# Designing a nanobody against a Rhodococcus methyltransferase

Target, a Rhodococcus methyltransferase (possibly one domain of it): MTERSHIEDVEFLLDVLDARPGTSVLAIDAGPASAVVAENVGPHGRVRVAPSVTRAHEFAQREKFDRIYALDIPDLREDTAAAAALAPLLTDDGQLWVIDGAGPGEDTGTVSMTVSTVLARAGFAIVDILERGSRVAVWAAVGQRHHG

Starting nanobody: EVQLLESGGGLVQPGGSLRLSCAASGFIFRLAFMSWVRQAPGKGPEWVSGIGYNERSTYYADSVQGRFTISRDNSKNTLYLQMNSLRAEDTAVYYCARIPWTLINGEYVPGELVSRGQGTLVTVSS

Folding the sequences together gives this model.
């Protein structure tokens, strides 16, 4: 069960990120899923790993990313300023994915609404919310852009 | 231990077809990005094709685009390469491969091309 659940969680992550060769990714992820992401973006892509949202700028090293994902990061359920700090790290068409899960007695809709509220207050546009089992993924983008 | 076993090579005439197989074990195959790499006599290795963890994310070198089709069967831990319209320049030893990735100072970098099998020889000749 635990090993199978881990594989399914990593498949969900890969599905939402659209892990294509050449993609640049900032992974806010303390666990091992980022290695699988790296394998799927390949040598023309890039994966950097930050252990927490507060250290994301440090680990981004002045780079911008096509994808930023945060996996099981408690700050993103409550800390609007921490969430807002991620926006400058995205490329112009970059996607922020906040992936979290409903624990025992917790409803996935509540989790997705909590995360969405934090991200919206941080200035992100919420593009979509995906659910699979007890997992939720909230897709956010920097606000509307003017074509230049 | 990662094990990759290629098969299906042989002698074929120009314009012919072959299907290569690769049996995989020792890792979670269905999450891996898998590749075919070939090495012609006296040349360095050449990446041919890759397939992502899902069966629809397929990629090809320009030299084989439109002629080769990569596929996988995750229930059998098997990678395939369908090679059509074969040409003399396709003559090579074909390997299935998985590139390990190592986290160094907060960034994943590619390791050596460590995980490959012994290869299967494809000879395209009249």
């Amino acid at each position: 069960m635990t090993e199978r659940s881990h594989i399914e969680d990593v498949e969900f992550l890969l599905d939402v990120l659209d892990a294509r060769p050449g993609t640049s990714v900032l992974a806010i992820d303390a666990g091992p899923a980022s290695a699988v992401v790296a394998e799927n973006v390949g040598p023309h892509g890039r994966v950097r790993v930050a252990p927490s949202v507060t250290r994301a700028h440090e680990f981004a090293q002045r780079e911008k990313f096509d994808r930023i994902y945060a996996l099981d990061i408690p700050d993103l359920r409550e800390d609007t300023a921490a969430a807002a700090a991620l926006a400058p790290l995205l490329t112009d068409d970059g996607q922020l994915w906040v992936i979290d899960g409903a624990g025992p007695g917790e409803d996935t809709g509540t989790v997705s609404m909590t995360v969405s509220t934090v991200l919206a207050r941080a200035g992100f546009a919420i593009v979509d919310i995906l659910e699979r089992g007890s997992r939720v993924a909230v897709w956010a983008a920097v606000g509307q852009r003017h074509h230049g | 231990e990662v094990q990759l076993l290629e098969s299906g090579g042989g002698l074929v005439q120009p314009g012919g077809s072959l299907r290569l197989s690769c049996a995989a074990s020792g890792f979670i195959f269905r999450l891996a990005f898998m590749s075919w790499v070939r090495q012609a006599p006296g040349k360095g290795p050449e990446w041919v094709s890759g397939i992502g963890y899902n069966e629809r994310s397929t990629y090809y070198a320009d030299s084989v685009q439109g002629r080769f089709t990569i596929s996988r069967d995750n229930s059998k831990n098997t990678l395939y390469l369908q090679m059509n319209s074969l040409r003399a320049e396709d003559t090579a030893v074909y390997y299935c491969a998985r590139i390990p990735w190592t986290l160094i100072n907060g960034e994943y970098v590619p390791g050596e091309l460590v995980s490959r099998g012994q290869g299967t020889l494809v000879t395209v000749s009249s």

All structures here are computed, and each swap's effect is inferred from those predictions rather than measured.

## Design 1

Q: What happens with methionine in place of the binder's Tyr53 (CDR2) and histidine in place of Arg98 (CDR3), numbering each chain sequentially?

A: The pair is predicted to be strongly deleterious. Tyr53 hydrogen-bonds to the target's Leu14, Asp15 and Asn40, and Arg98 forms a salt bridge with target Glu39. The variant cannot be placed reliably, so its contacts are unknown, and neither swap can be blamed alone.

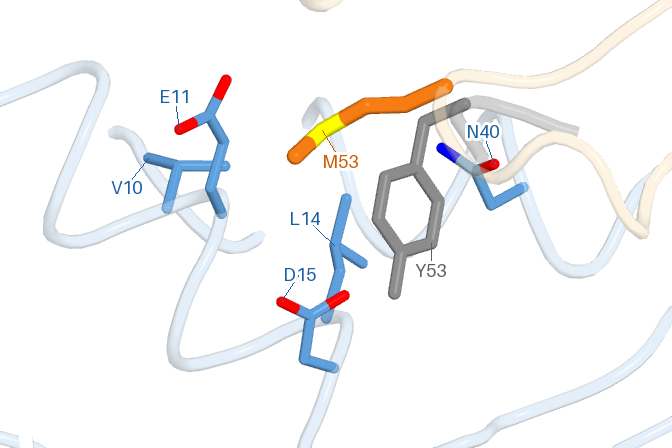
Methionine (orange) in place of Tyr53 (gray), with target Leu14, Asp15 and Asn40 (blue). Each close-up shows one of several predicted models, with close polar atoms joined by dashes; some don't hold up in repeat predictions, and the text doesn't count them.

## Design 2

Q: How does serine in place of Arg30, in the binder's CDR1, fare?

A: It is predicted to be neutral and is not kept. The salt bridge to target Glu11 disappears, and serine only grazes that residue and target Ile7, suggesting that this charge pair contributes little.

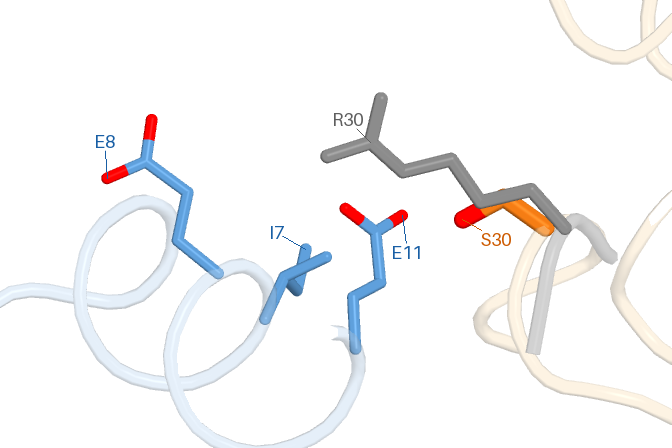
Serine in place of Arg30, near target Ile7, Glu8 and Glu11.

## Design 3

Q: What about proline in place of Tyr108's CDR3 loopmate Trp101 in the binder?

A: This swap is predicted to be beneficial and becomes part of the running best. Tryptophan lies against the target's Ala38, Glu39, Gly42 and Pro43, whereas proline touches just the helical Ala38 and Glu39. Lost contact does not explain a gain, but proline's rigid ring may steady the loop.

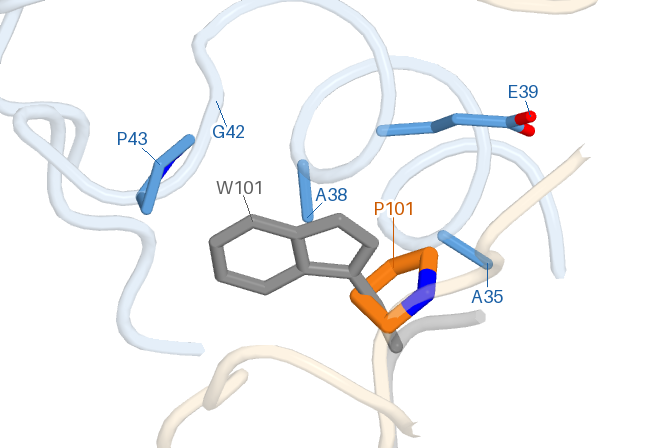
Proline in place of Trp101, near target Ala38, Glu39, Gly42 and Pro43.

## Design 4

Q: What if the binder has asparagine in place of Gly52 (CDR2) and serine in place of Leu113 (CDR3)?

A: Together they are predicted to be neutral, leaving the running best unchanged. Position 52 skims target Asn40 before and after, and position 113 has no lasting target contact. Binder Tyr59 gains contact with target Pro43, without evident benefit.

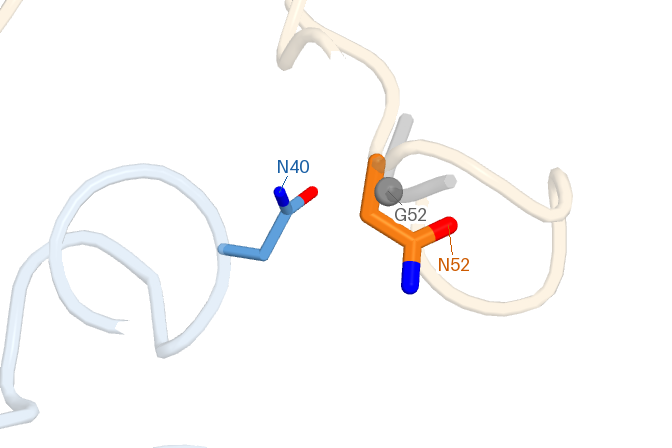
Asparagine in place of Gly52, beside target Asn40.

## Design 5

Q: What does valine in place of the binder's Leu103, in CDR3, do?

A: It is predicted to be deleterious. Leucine only brushes target Val49, and the shorter valine makes no consistent contact. So small a loss hardly explains the result; valine's branching near the backbone may also suit the loop less well.

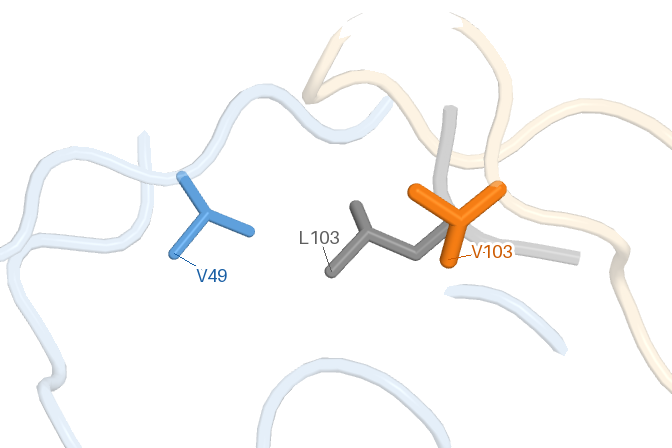
Valine in place of Leu103, with target Val49.

## Design 6

Q: How does the binder respond to asparagine in place of Gly106, in CDR3?

A: The swap is predicted to be neutral, so glycine stays. Asparagine preserves the backbone-to-backbone hydrogen bond with Val49, on a target strand, and adds contact with the target's Phe59 that appears to bring little.

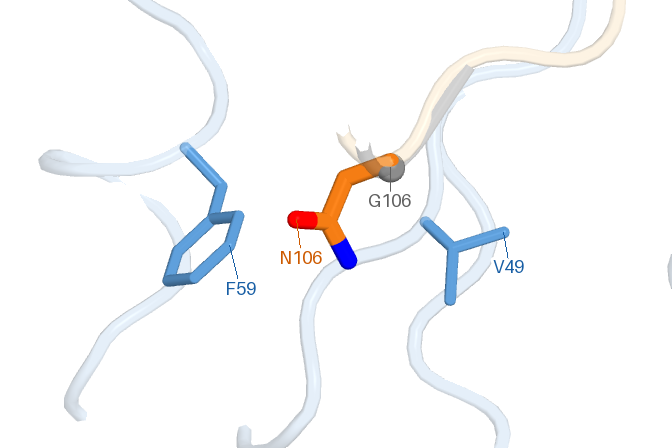
Asparagine in place of Gly106, with target Val49 and Phe59.

## Design 7

Q: What follows from threonine in place of the binder's Ile28 (CDR1) and phenylalanine in place of Tyr108 (CDR3)?

A: The combination is predicted to be deleterious. Threonine still touches target Ile7, though it is less hydrophobic. Phenylalanine keeps the ring's packing but, lacking a hydroxyl, loses the hydrogen bonds to the target's Ser34 and Ala35 backbone. That loss is a plausible cause, although the swaps are not separated.

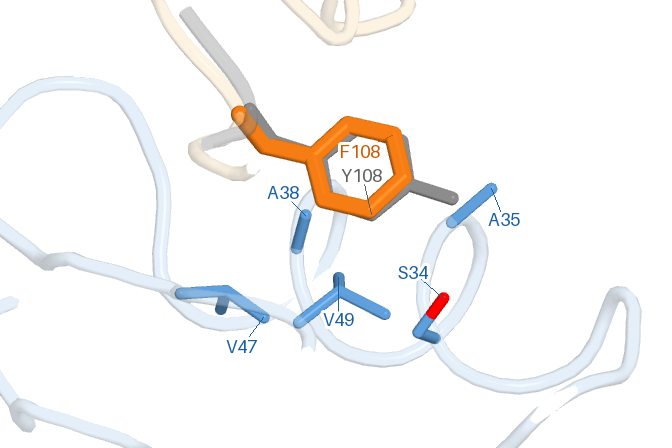
Phenylalanine in place of Tyr108, among target Ser34, Ala35, Ala38, Val47 and Val49.

## Design 8

Q: What about tyrosine in place of Gly52 and phenylalanine in place of Tyr59, both in the binder's CDR2?

A: This design is predicted to be deleterious. Tyr52 reaches the target's Ala19, Arg20, Pro21 and Asn40 and hydrogen-bonds to the Ala19 backbone, while binder position 59 stays against Pro21. These added contacts do not account for the decline.

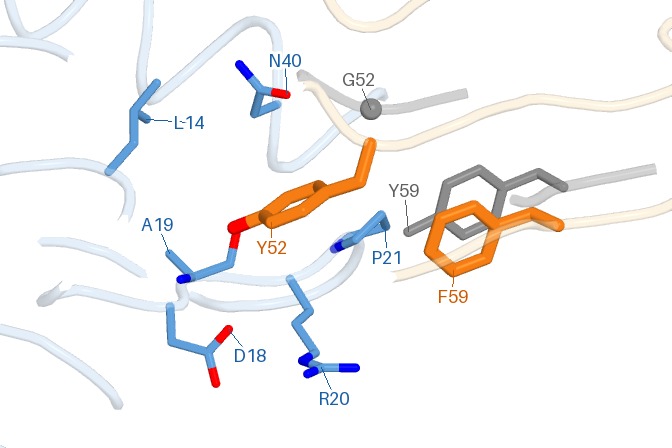
Tyrosine in place of Gly52 and phenylalanine in place of Tyr59, near target Ala19, Arg20, Pro21 and Asn40.

## Design 9

Q: How do glycine in place of Glu55 and asparagine in place of Ser57, in the same binder loop, fare?

A: They are predicted to be beneficial, and both join Pro101 in the running best. Neither original residue holds a target contact, nor does Gly55, but Asn57 hydrogen-bonds to the backbone of target Ala19. Binder Phe33 and Tyr59 also gain contact with target Gly42, and Tyr59 with target Pro43. Asparagine's longer reach may help, as may removing a negative charge from a loop facing acidic residues, but neither effect is isolated.

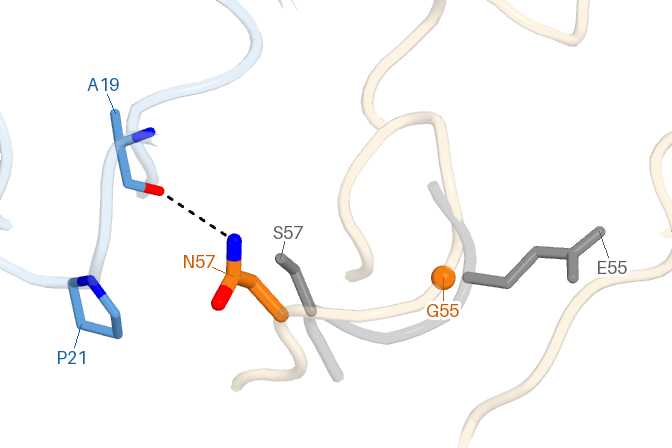
Asparagine in place of Ser57 and glycine in place of Glu55, with target Ala19 and Pro21.

## Design 10

Q: What does isoleucine in place of the binder's Tyr53 do?

A: It is predicted to be strongly deleterious. Isoleucine still touches target Leu14 and keeps the backbone bond to target Asn40, but its nonpolar side chain cannot replace tyrosine's hydrogen bonds to the target's Leu14 and Asp15. Binder Leu31 also loses its contacts with target Val10, Glu11 and Asn40. Hydrophobic bulk alone seems insufficient here.

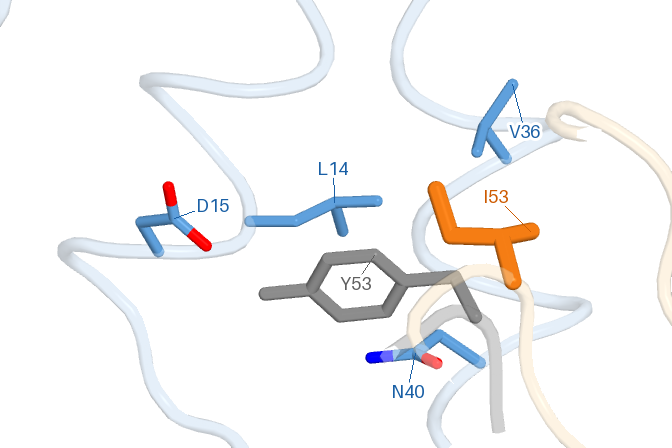
Isoleucine in place of Tyr53, with target Leu14, Asp15, Val36 and Asn40.

## Design 11

Q: And leucine in place of the binder's Tyr59?

A: This swap is predicted to be neutral and is not adopted. Leucine retains contact with the target's Pro21 but gives up Gly42 and Pro43. Binder Asn57 trades its hydrogen bond for contact with Pro21, and binder Pro110 meets Pro43, which may compensate.

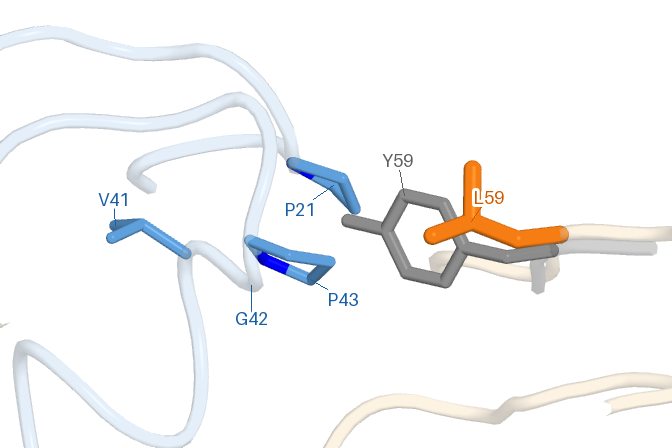
Leucine in place of Tyr59, near target Pro21, Gly42 and Pro43.

## Design 12

Q: What happens with aspartate in place of the binder's Tyr108?

A: Aspartate is predicted to be strongly deleterious. Tyrosine spans the target's helical Ser34, Ala35 and Ala38 and its strand residues Val47 and Val49. No dependable arrangement emerges for the variant, but a short, charged side chain probably suits this largely nonpolar patch poorly.

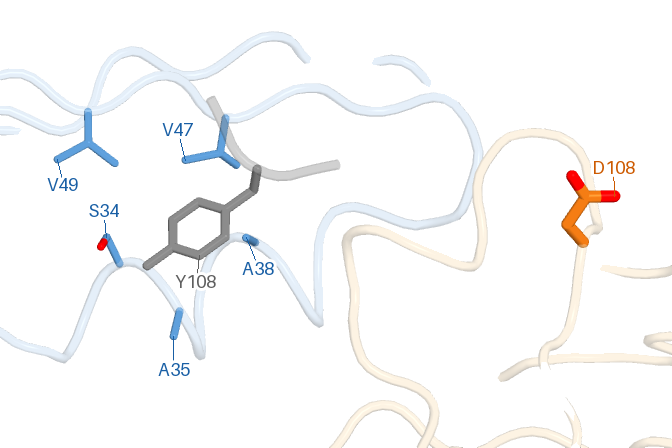
Aspartate in place of Tyr108, overlaid on the earlier design's pose, with target Ser34, Ala35, Ala38, Val47 and Val49.

## Design 13

Q: How does tyrosine in place of the binder's Gly52 fare by itself?

A: Alone, it is predicted to be deleterious. Tyrosine rests on the target's Pro21 and Asn40 and bonds to its Ala19 backbone. Meanwhile binder Asn57 loses its own bond to Ala19, and binder Phe33 and Tyr59 lose target Gly42. The large ring may win its contacts at its neighbours' expense.

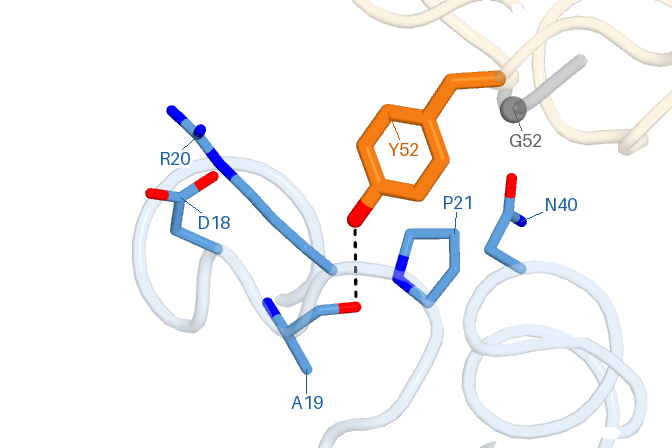
Tyrosine in place of Gly52, near target Ala19, Pro21 and Asn40.

## Design 14

Q: What if the binder carries histidine in place of Arg30 and arginine in place of Tyr53?

A: The pair is predicted to be strongly deleterious. His30 hydrogen-bonds to target Glu11 instead of forming a salt bridge. Arg53 gains a salt bridge with target Asp15 but loses the backbone bond to target Asn40, and binder Leu31 leaves target Val10. Since position 30 tolerates serine, losing tyrosine is the likelier cause, though this design cannot prove it.

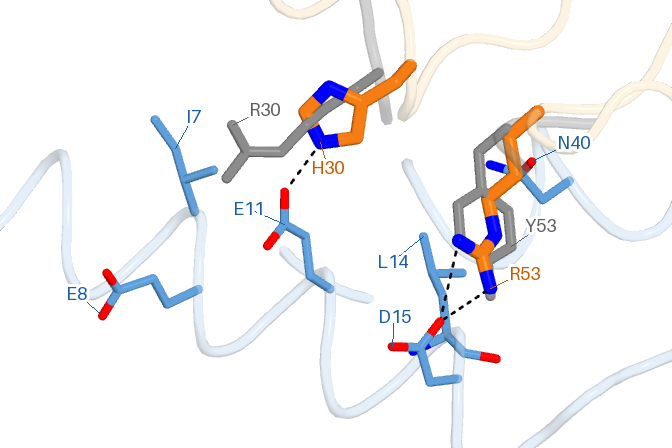
Arginine in place of Tyr53 and histidine in place of Arg30, with target Glu11, Leu14, Asp15 and Asn40.

## Design 15

Q: What about threonine in place of the binder's Phe33 (CDR1) and aspartate in place of Asn57?

A: These swaps are predicted to be deleterious. Phe33 covers the target's Glu39, Asn40 and Gly42; threonine hydrogen-bonds to Glu39 and Asn40 but covers less. Asp57 exchanges the bond to target Ala19 for a salt bridge with target Arg20, and binder Tyr59 loses target Gly42 and Pro43. The new polar contacts apparently do not repay the losses.

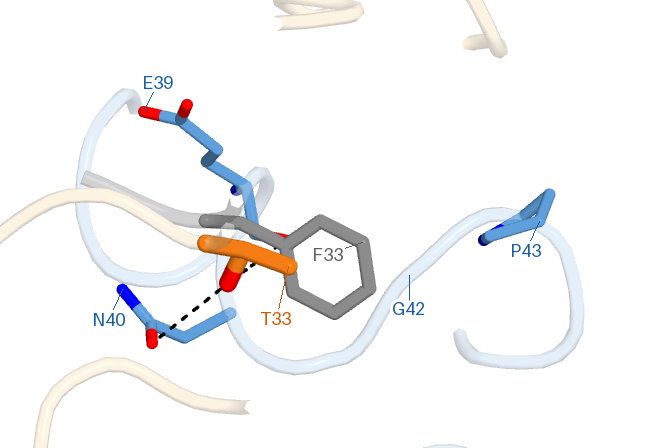
Threonine in place of Phe33, near target Glu39, Asn40, Gly42 and Pro43.

## Design 16

Q: What does serine in place of the binder's Phe33 do?

A: Serine is predicted to be strongly deleterious. It touches target Glu39 and bonds to its backbone, but no longer lies against target Asn40 or Gly42. The ring's broad surface seems to matter more than an added hydrogen bond.

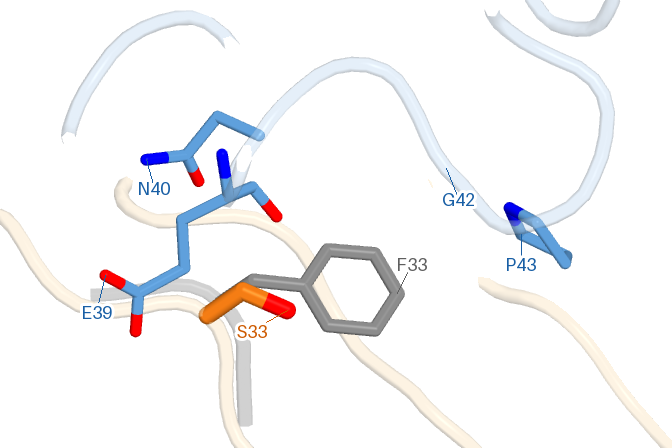
Serine in place of Phe33, with target Glu39, Asn40 and Gly42.

## Design 17

Q: How does asparagine in place of the binder's Gly52 fare on its own?

A: It is predicted to be beneficial and enters the running best. Position 52 still only skims target Asn40, but binder Phe33 gains a backbone hydrogen bond to target Glu39, suggesting an indirect effect. The neutral result in design 4 could reflect either its additional swap or its different residues at positions 55 and 57.

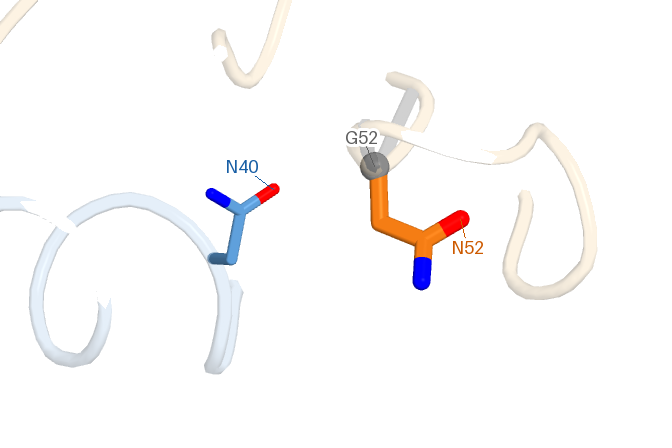
Asparagine in place of Gly52, with target Asn40.

## Design 18

Q: What follows from alanine in place of the binder's Gly106?

A: This swap is predicted to be strongly deleterious. The backbone bond to target Val49 vanishes, and alanine merely brushes target Arg48. The binder's Glu107, Tyr108 and Phe33 also lose, respectively, a salt bridge to the target's Arg46, a hydrogen bond to Ser34 and packing against Asn40. Because asparagine is tolerated, size alone is an unlikely cause. The loop may need backbone angles that glycine and asparagine adopt more readily than alanine.

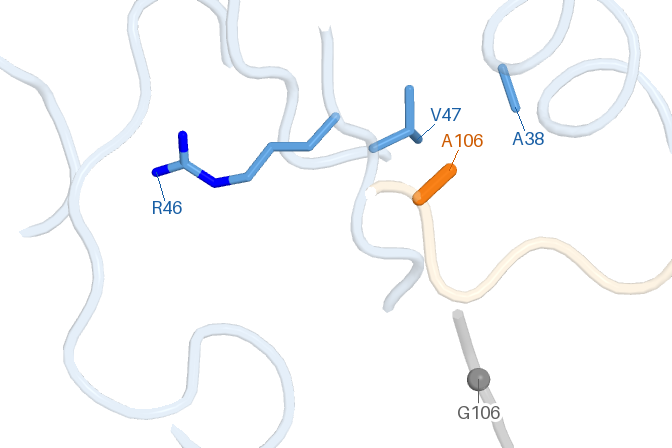
Alanine in place of Gly106, with the earlier binder overlaid on the new pose, near target Ala38, Arg46 and Val47.

## The overall best

Design 17 is the overall best and is predicted to be far better than the start. It carries asparagine in place of Gly52, glycine in place of Glu55, asparagine in place of Ser57 and proline in place of Trp101.

Final sequence: EVQLLESGGGLVQPGGSLRLSCAASGFIFRLAFMSWVRQAPGKGPEWVSGINYNGRNTYYADSVQGRFTISRDNSKNTLYLQMNSLRAEDTAVYYCARIPPTLINGEYVPGELVSRGQGTLVTVSS

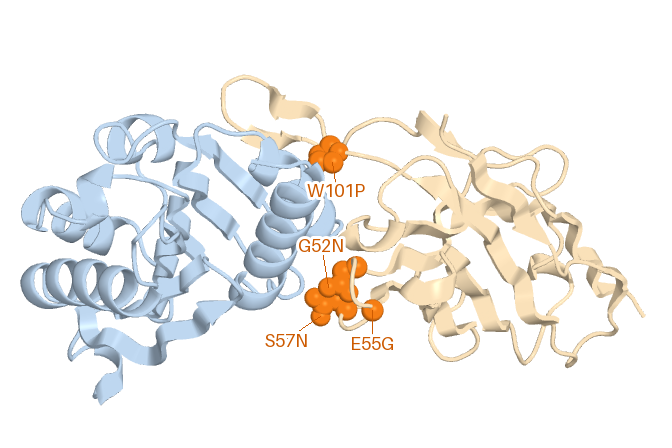
The final complex, with the target pale blue, the binder pale orange and side chains that differ from the start as orange spheres.

## What this target wants from a binder

The predictions favor aromatic anchors on the binder. Tyr53 combines packing and hydrogen bonding around target Leu14, Asp15 and Asn40, Tyr108 does likewise between the target's Ser34 helix and Val47 strand, and Phe33 covers target Glu39, Asn40 and Gly42.

Around these anchors, they favor binder residues that may shape the loops: proline at 101, leucine at 103, asparagine at 52, and Gly55 together with Asn57. Glycine or asparagine at 106 preserves backbone pairing with target Val49. Binder positions 30 and 59 are more forgiving, accepting serine and leucine respectively.

The predictions disfavor replacing the anchor rings with small, aliphatic or charged side chains, as well as tyrosine at 52, valine at 103 and alanine at 106. A new hydrogen bond or salt bridge is not expected to help by itself when established contacts are lost along the way.